# Mutating a minibinder against Aeropyrum transcription factor E

Our target is transcription factor E from Aeropyrum, possibly just one domain of it: MKGKGRNRAVKSLEIYVRKLAQANGIKPEMAAHIFHLIYEETPNGGISDDDLESLTGYKQSDIRRILRLLGDKRIIVSRKGRHPRKEATRYFWRIDSDTINVSLLTLKKKVLEKLVVKEAHDSGNSYYTCPRCGSKYSFDEAFTLDFTCPRCGEVLEEADSREGLERLRRTIDALREEIARDESRIYRS

Our starting binder is a 63-residue minibinder: MNKEILEKAKEFFPSVDEIPEDADVYFLLDKDGEPNGILVFDGDDLLLLPGDDFDEIEEIEKE

Co-folded model of the target and the binder:
Amino acid sequence: MKGKGRNRAVKSLEIYVRKLAQANGIKPEMAAHIFHLIYEETPNGGISDDDLESLTGYKQSDIRRILRLLGDKRIIVSRKGRHPRKEATRYFWRIDSDTINVSLLTLKKKVLEKLVVKEAHDSGNSYYTCPRCGSKYSFDEAFTLDFTCPRCGEVLEEADSREGLERLRRTIDALREEIARDESRIYRS
Amino acid sequence: MNKEILEKAKEFFPSVDEIPEDADVYFLLDKDGEPNGILVFDGDDLLLLPGDDFDEIEEIEKE
Repeated sequence: MKGKGRNRAVKSLEIYVRKLAQANGIKPEMAAHIFHLIYEETPNGGISDDDLESLTGYKQSDIRRILRLLGDKRIIVSRKGRHPRKEATRYFWRIDSDTINVSLLTLKKKVLEKLVVKEAHDSGNSYYTCPRCGSKYSFDEAFTLDFTCPRCGEVLEEADSREGLERLRRTIDALREEIARDESRIYRS
Repeated sequence: MNKEILEKAKEFFPSVDEIPEDADVYFLLDKDGEPNGILVFDGDDLLLLPGDDFDEIEEIEKE
């Protein structure tokens, strides 16, 4: 369902924007609001900083801080153009979809690589868990602990890893398919 | 909705407001073992972008 997949992609990017803002002393809600306005206006050629100020009432200095943050991370890009209603030259900000899509594809490939390593490791190893607190230990760790949970004192039990390993394999397969689709969209023009 | 997994996710990613009940959820861990990203799959994948390096992936498990 195209609307659902698109909504999730926008929400993922919003969460990233909020994390960036918080790390840089910017209110996450304000950054998310600016991001959404830029996102909504991107199909229309973008939105200027003074239109953002008019729509939100935020201080121009705060808006410029957010635009710099998002621009530095290549989430947005500007172009110089004529404002359709004011007959004046302005900078219009839009989502830098091409850069984001390539960066996201690169991240997905790195995640897939790590998941495949994890799957290989988990399929070749036994794990032990505490039935009370759920803490996990490798065989070597459990052996060193004399199969006794250091937090609870319970006897460690060998985990049945079949369900977890199957979930991991499904995630790997799904991610491979998503990467293939993304490569088709990005490199088949 | 799995409240336990959501509470664990919110500890490091407060902006996450829901996780689908059947989703597989992973933390992307930096070199110090701290989460700097989260991966959520439920059939239509939802990926949180950290922008930072990560070394390991850890599944957030249900009790």

Every structure and binding change here is a computational prediction, not an observation.

## Round 1

If we change the binder's leucine 48 to isoleucine and leucine 49 to arginine, binding will probably be compromised. Both leucines sit in the third strand and only graze the target's Ser12. The variant cannot be placed reliably, so we cannot blame either mutation, and the starting design remains our incumbent.

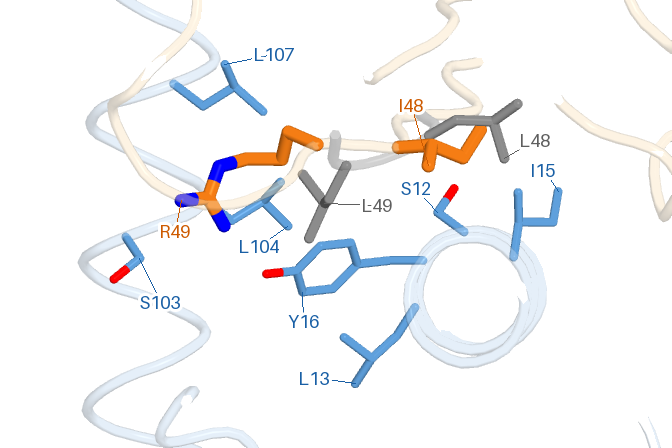
Leucine 48 to isoleucine and leucine 49 to arginine near the target's Ser12, Ile15 and Leu107, with old side chains gray, new ones orange and target residues blue. These views use one predicted model apiece and draw its polar contacts as dashes; the text goes by what most predictions agree on, which may be fewer bonds.

## Round 2

Next, leucine 39 to lysine with phenylalanine 41 to methionine, and the predicted consequence is greatly weakened binding. In the incumbent's second strand, Leu39 brushes the target's Val111 and Leu115, while Phe41 rests on its Thr171. The variant's pose is uncertain, but a charge beside those hydrophobic residues could be costly.

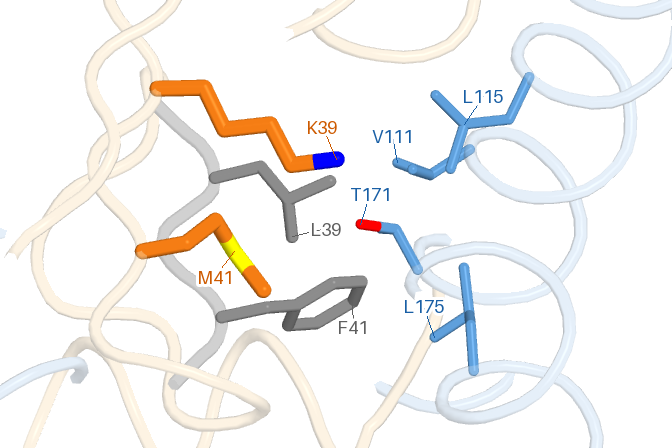
Leucine 39 to lysine and phenylalanine 41 to methionine, overlaid on the earlier pose, with the target's Val111, Leu115 and Thr171.

## Round 3

For phenylalanine 41 to tyrosine with leucine 48 to glycine, the model gives impaired binding. We add a hydroxyl to the ring that meets the target's Thr171 and remove a side chain near its Ser12. No dependable pose emerges to separate the effects.

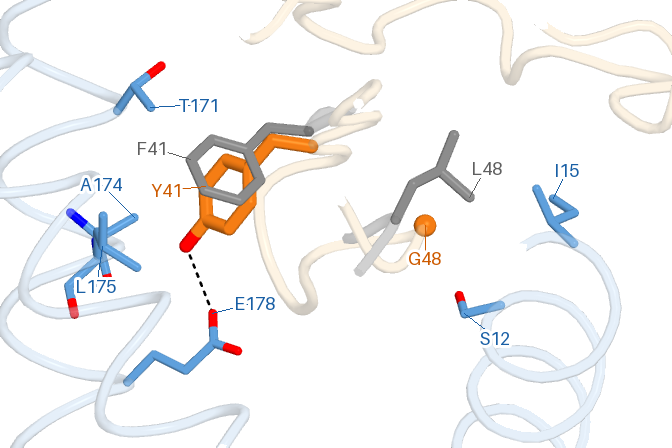
Phenylalanine 41 to tyrosine and leucine 48 to glycine, with the target's Ser12, Thr171 and Ala174.

## Round 4

The expected outcome of leucine 39 to tryptophan with glutamate 61 to methionine is a large loss. Tryptophan may crowd the target's Val111 and Leu115, and methionine cannot keep the salt bridge from the binder's tail to the target's Lys136. Without a trustworthy pose, both explanations are guesses.

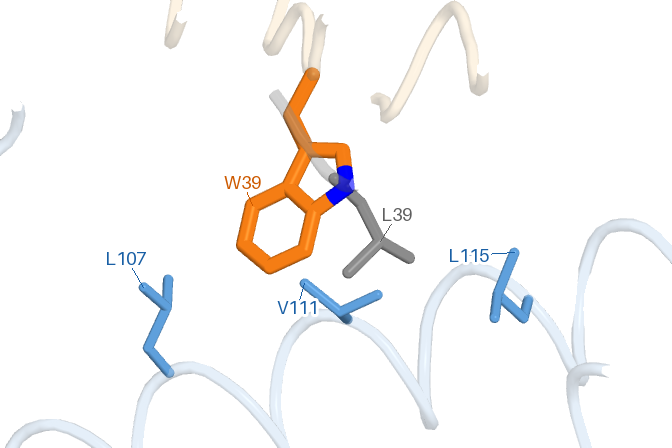
Leucine 39 to tryptophan, with the target's Leu107, Val111 and Leu115.

## Round 5

The binder with phenylalanine 13 to leucine and leucine 46 to valine is predicted to fall far short of the incumbent. Its loop residue Phe13 lay against the target's Lys19, and its third-strand Leu46 skimmed the target's Arg8. Both side chains shrink, perhaps costing packing, but the model cannot settle on a complex.

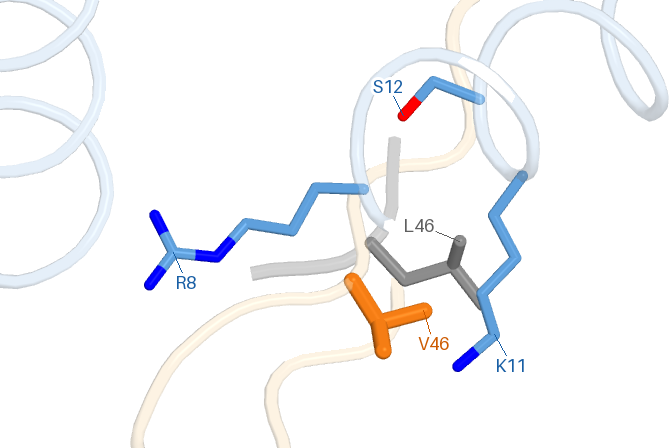
Leucine 46 to valine, with the target's Arg8, Lys11 and Ser12.

## Round 6

We assess phenylalanine 41 to leucine alone, and the binder underperforms in the prediction. Its placement is again unreliable. Since leucine is also hydrophobic, I infer that the surface around the target's Thr171 prefers a broad ring.

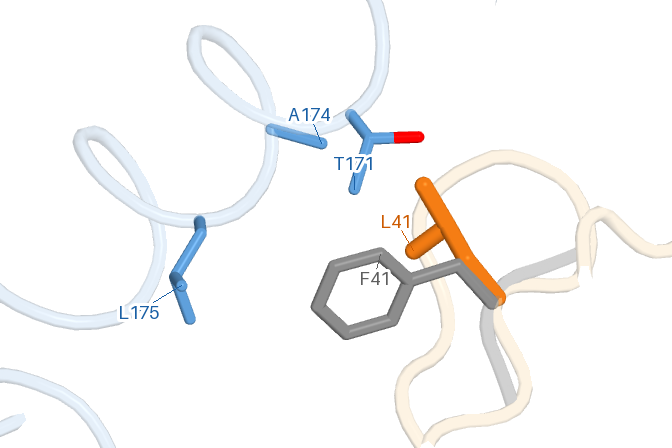
Phenylalanine 41 to leucine, with the target's Thr171, Ala174 and Leu175.

## Round 7

If we change phenylalanine 54 to tyrosine, binding will probably suffer. This loop residue lies across Leu107, Lys110, Val111 and Lys114 of a target helix, with a backbone hydrogen bond to Lys110. The hydroxyl may fit poorly there, though we have no reliable pose to check.

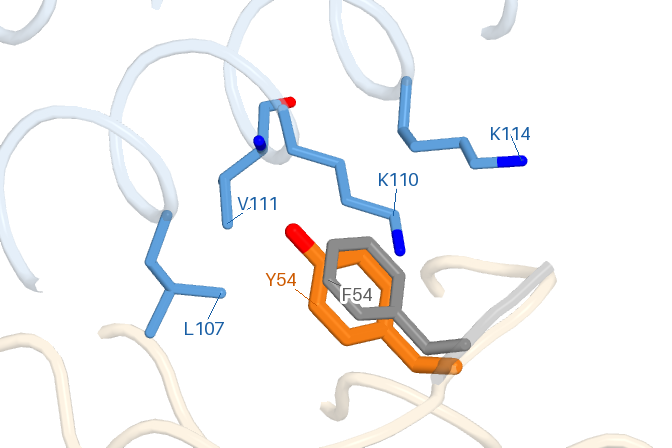
Phenylalanine 54 to tyrosine, with the target's Leu107, Lys110, Val111 and Lys114.

## Round 8

Now phenylalanine 41 to tyrosine with leucine 46 to isoleucine, and the predicted consequence is strengthened binding. Tyr41 extends from the target's Thr171 to its Arg170 and Ala174. Position 46 leaves the target's Arg8 for Ala174 and Leu175, a more natural home for a hydrophobic side chain.

The binder's Tyr26 also gains a hydrogen bond to the target's Leu168 backbone, while the binder's Phe13 and Leu28 lose packing. Tyrosine 41 had a different partner in round 3, so we credit the pair and carry both forward.

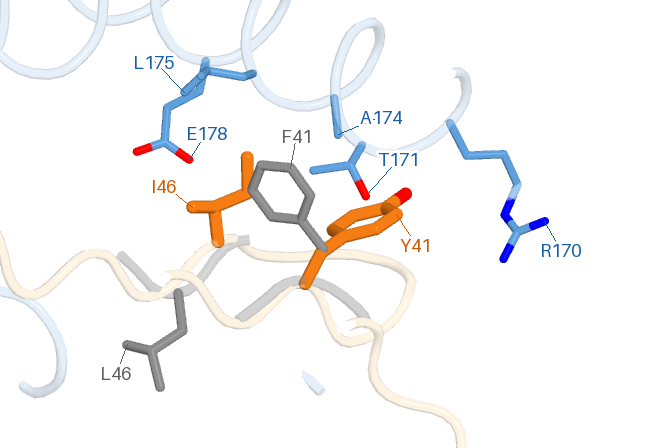
Leucine 46 to isoleucine and phenylalanine 41 to tyrosine, with the old binder overlaid on the new pose beside the target's Arg170, Thr171, Ala174 and Leu175.

## Round 9

For aspartate 24 to threonine with isoleucine 57 to valine, the model gives improved binding. Thr24, in the first strand, stays against the target's Arg167 but gives up a salt bridge to Arg170. Val57, in the fourth, trades the target's Val111 for Lys118, keeping Lys114 and Leu115.

Meanwhile, the binder's Tyr26 and Leu28 pick up the target's Leu115 and Val111, respectively. Perhaps the sheet seats better. Both mutations join the incumbent.

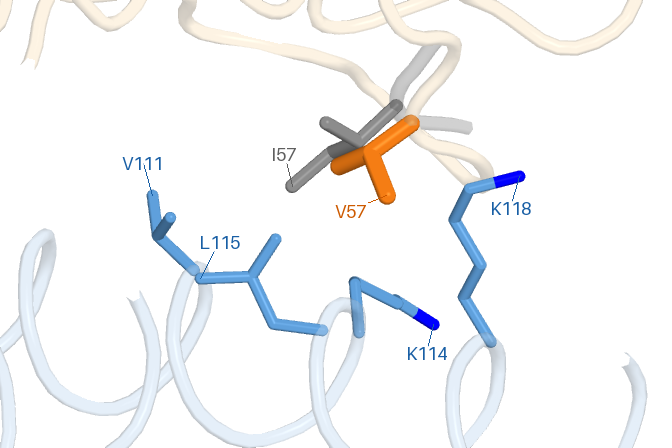
Isoleucine 57 to valine, with the target's Val111, Lys114, Leu115 and Lys118.

## Round 10

The expected outcome of leucine 49 to phenylalanine with phenylalanine 54 to glutamate is essentially no change. Phe49 spreads from the target's Ile15 onto Tyr16 and Lys19, whereas Glu54 abandons the old ring's packing and only brushes the target's Lys114. Gain and loss may cancel. We keep the incumbent.

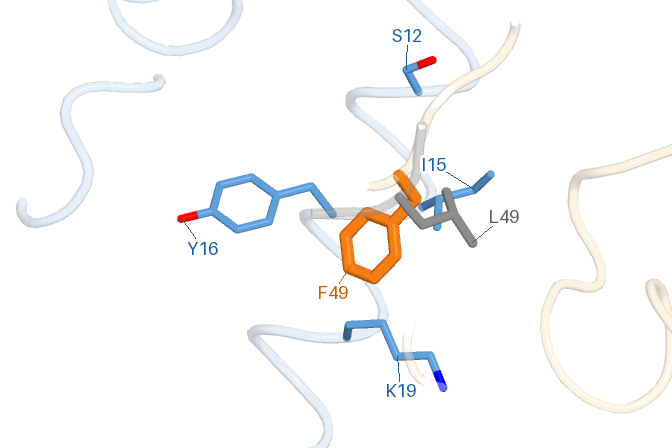
Leucine 49 to phenylalanine, with the target's Ile15, Tyr16 and Lys19.

## Round 11

The binder with tyrosine 26 to phenylalanine and isoleucine 46 to leucine is predicted to roughly match the incumbent. Phe26 still covers the target's Leu115, Leu168 and Thr171 but loses the hydrogen bond, suggesting that the ring matters more than the hydroxyl. Leu46 keeps the target's Ala174 and Leu175 and adds Glu178. Neither mutation is adopted.

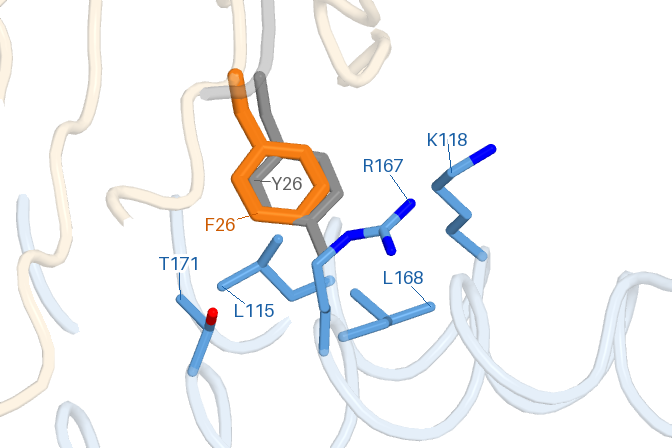
Tyrosine 26 to phenylalanine, with the target's Leu115, Leu168 and Thr171.

## Round 12

We assess glutamate 59 to aspartate, and the binder underperforms in the prediction. This fourth-strand residue loses its salt bridge to the target's Arg167 and merely grazes Lys118. The charge is identical, so the likely problem is reach. New hydrogen bonds to that arginine from the binder's Asp22 and Thr24 apparently do not compensate.

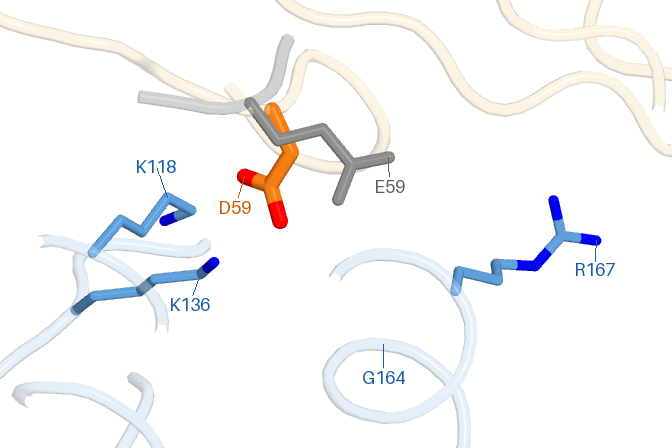
Glutamate 59 to aspartate, with the target's Lys118, Lys136 and Arg167.

## Round 13

If we change aspartate 45 to glutamate and leucine 49 to tyrosine, binding will probably stay about the same. Loop position 45 loses its salt bridge to the target's Arg8, while Tyr49 adds the target's Ser12 to its Ile15 contact. This may be another even trade, and the incumbent stays.

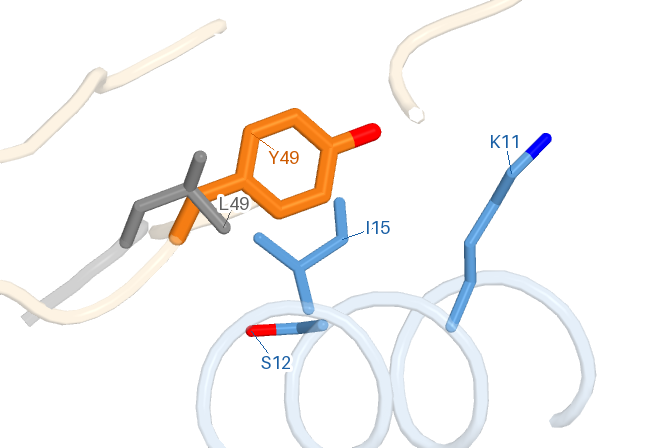
Leucine 49 to tyrosine, with the target's Lys11, Ser12 and Ile15.

## Round 14

Now leucine 49 to isoleucine, and the predicted consequence is greatly strengthened binding. Ile49 holds the target's Ile15 and adds Ser12. Tyrosine reached both too, so those contacts alone don't explain the gain. Isoleucine branches next to the backbone, which suits strands and may steady this one.

Elsewhere, the binder's Leu39 settles on the target's Val111, and the binder's Asp52 hydrogen-bonds to the target's Tyr16. This is our new incumbent.

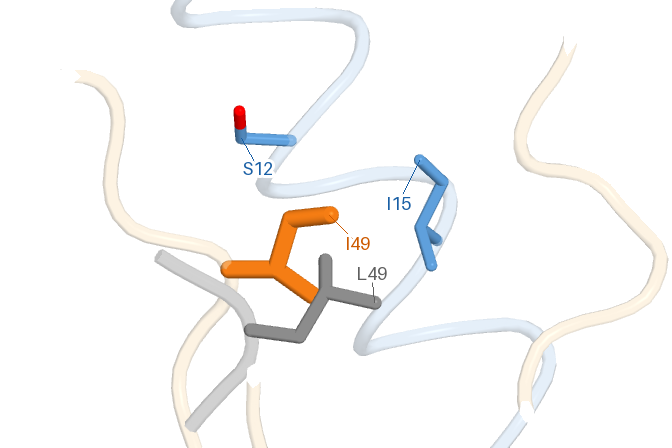
Leucine 49 to isoleucine, with the target's Ser12 and Ile15.

## Round 15

For leucine 39 to phenylalanine, the model gives impaired binding. Notice that the ring touches more of the target, adding Thr171 and Leu175 to Val111. Yet the binder's Tyr41 loses the target's Arg170, and its Asp52 loses packing against the target's Tyr16. The bulk may be displacing other contacts.

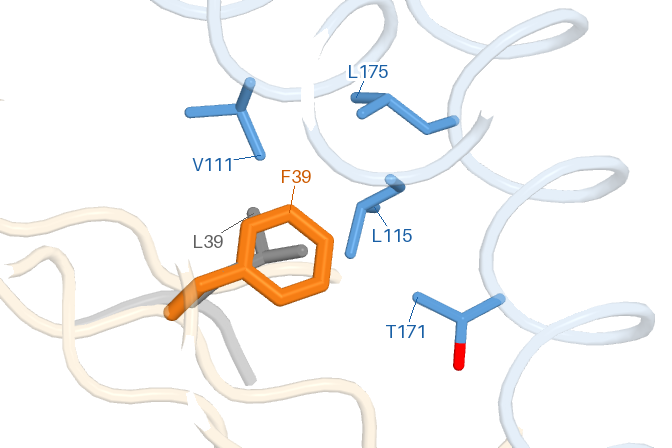
Leucine 39 to phenylalanine, with the target's Val111, Thr171 and Leu175.

## Round 16

The expected outcome of serine 15 to glutamate with glutamate 59 to tyrosine is a large loss. Loop position 15 exchanges a backbone hydrogen bond to the target's Lys11 for packing on Ile15 and a salt bridge to Arg18. Tyr59 forfeits the bridge to the target's Arg167 and finds no lasting partner. Round 12 makes me suspect position 59, though this pair cannot prove it.

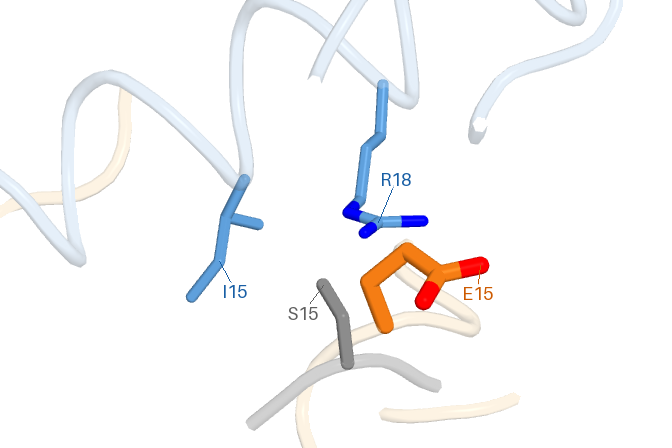
Serine 15 to glutamate, with the target's Ile15 and Arg18.

## Round 17

The binder with leucine 48 to glycine is predicted to fall far short of the incumbent. Leu48 by now nestles against the target's Leu107 and Lys108, whereas glycine only skims Ser12. The binder's Phe13, Tyr26 and Ile49 lose contacts too. Glycine removes hydrophobic surface and probably loosens the strand, which may also explain round 3.

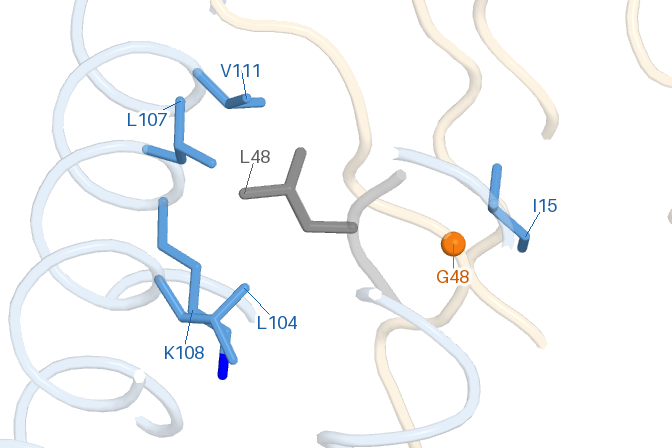
Leucine 48 to glycine, with the target's Leu104, Leu107, Lys108 and Val111.

## What this target wants

Our best design is the one from round 14: MNKEILEKAKEFFPSVDEIPEDATVYFLLDKDGEPNGILVYDGDDILLIPGDDFDEVEEIEKE

It carries Thr24, Tyr41, Ile46, Ile49 and Val57, and its predicted binding is far better than the start's, with a confidently modelled interface.

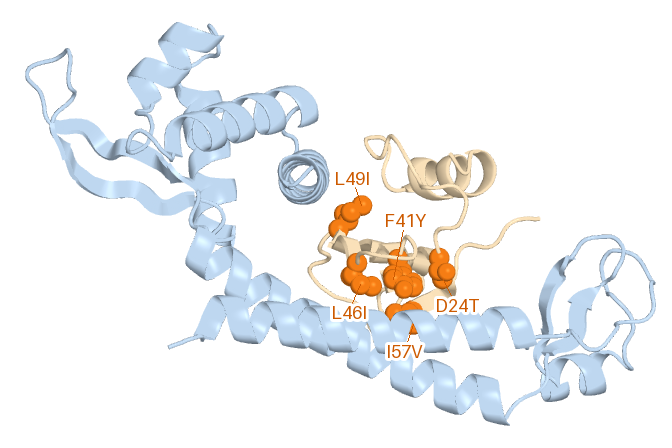
The final complex, with the target pale blue, the binder pale orange and side chains that differ from the start as orange spheres.

The predictions favor a largely hydrophobic sheet laid against the target's helices. On the binder, that means rings at 26 and 41 around the target's Thr171, and mid-sized aliphatic residues at 39, 46 and 48, facing the target's Val111, Leu175 and Leu107, respectively. Isoleucine is preferred at 49, against the target's Ser12 and Ile15, and threonine 24 and valine 57 are favored as a pair. Phenylalanine at 54 covers the target's helix around Val111, though it may be replaceable alongside other changes. At 59, glutamate supplies the charge and length to reach the target's Arg167.

The predictions argue against glycine at 48, leucine at 41, tyrosine at 54, a shorter acid at 59 and extra bulk at 39, even when that bulk touches more of the target.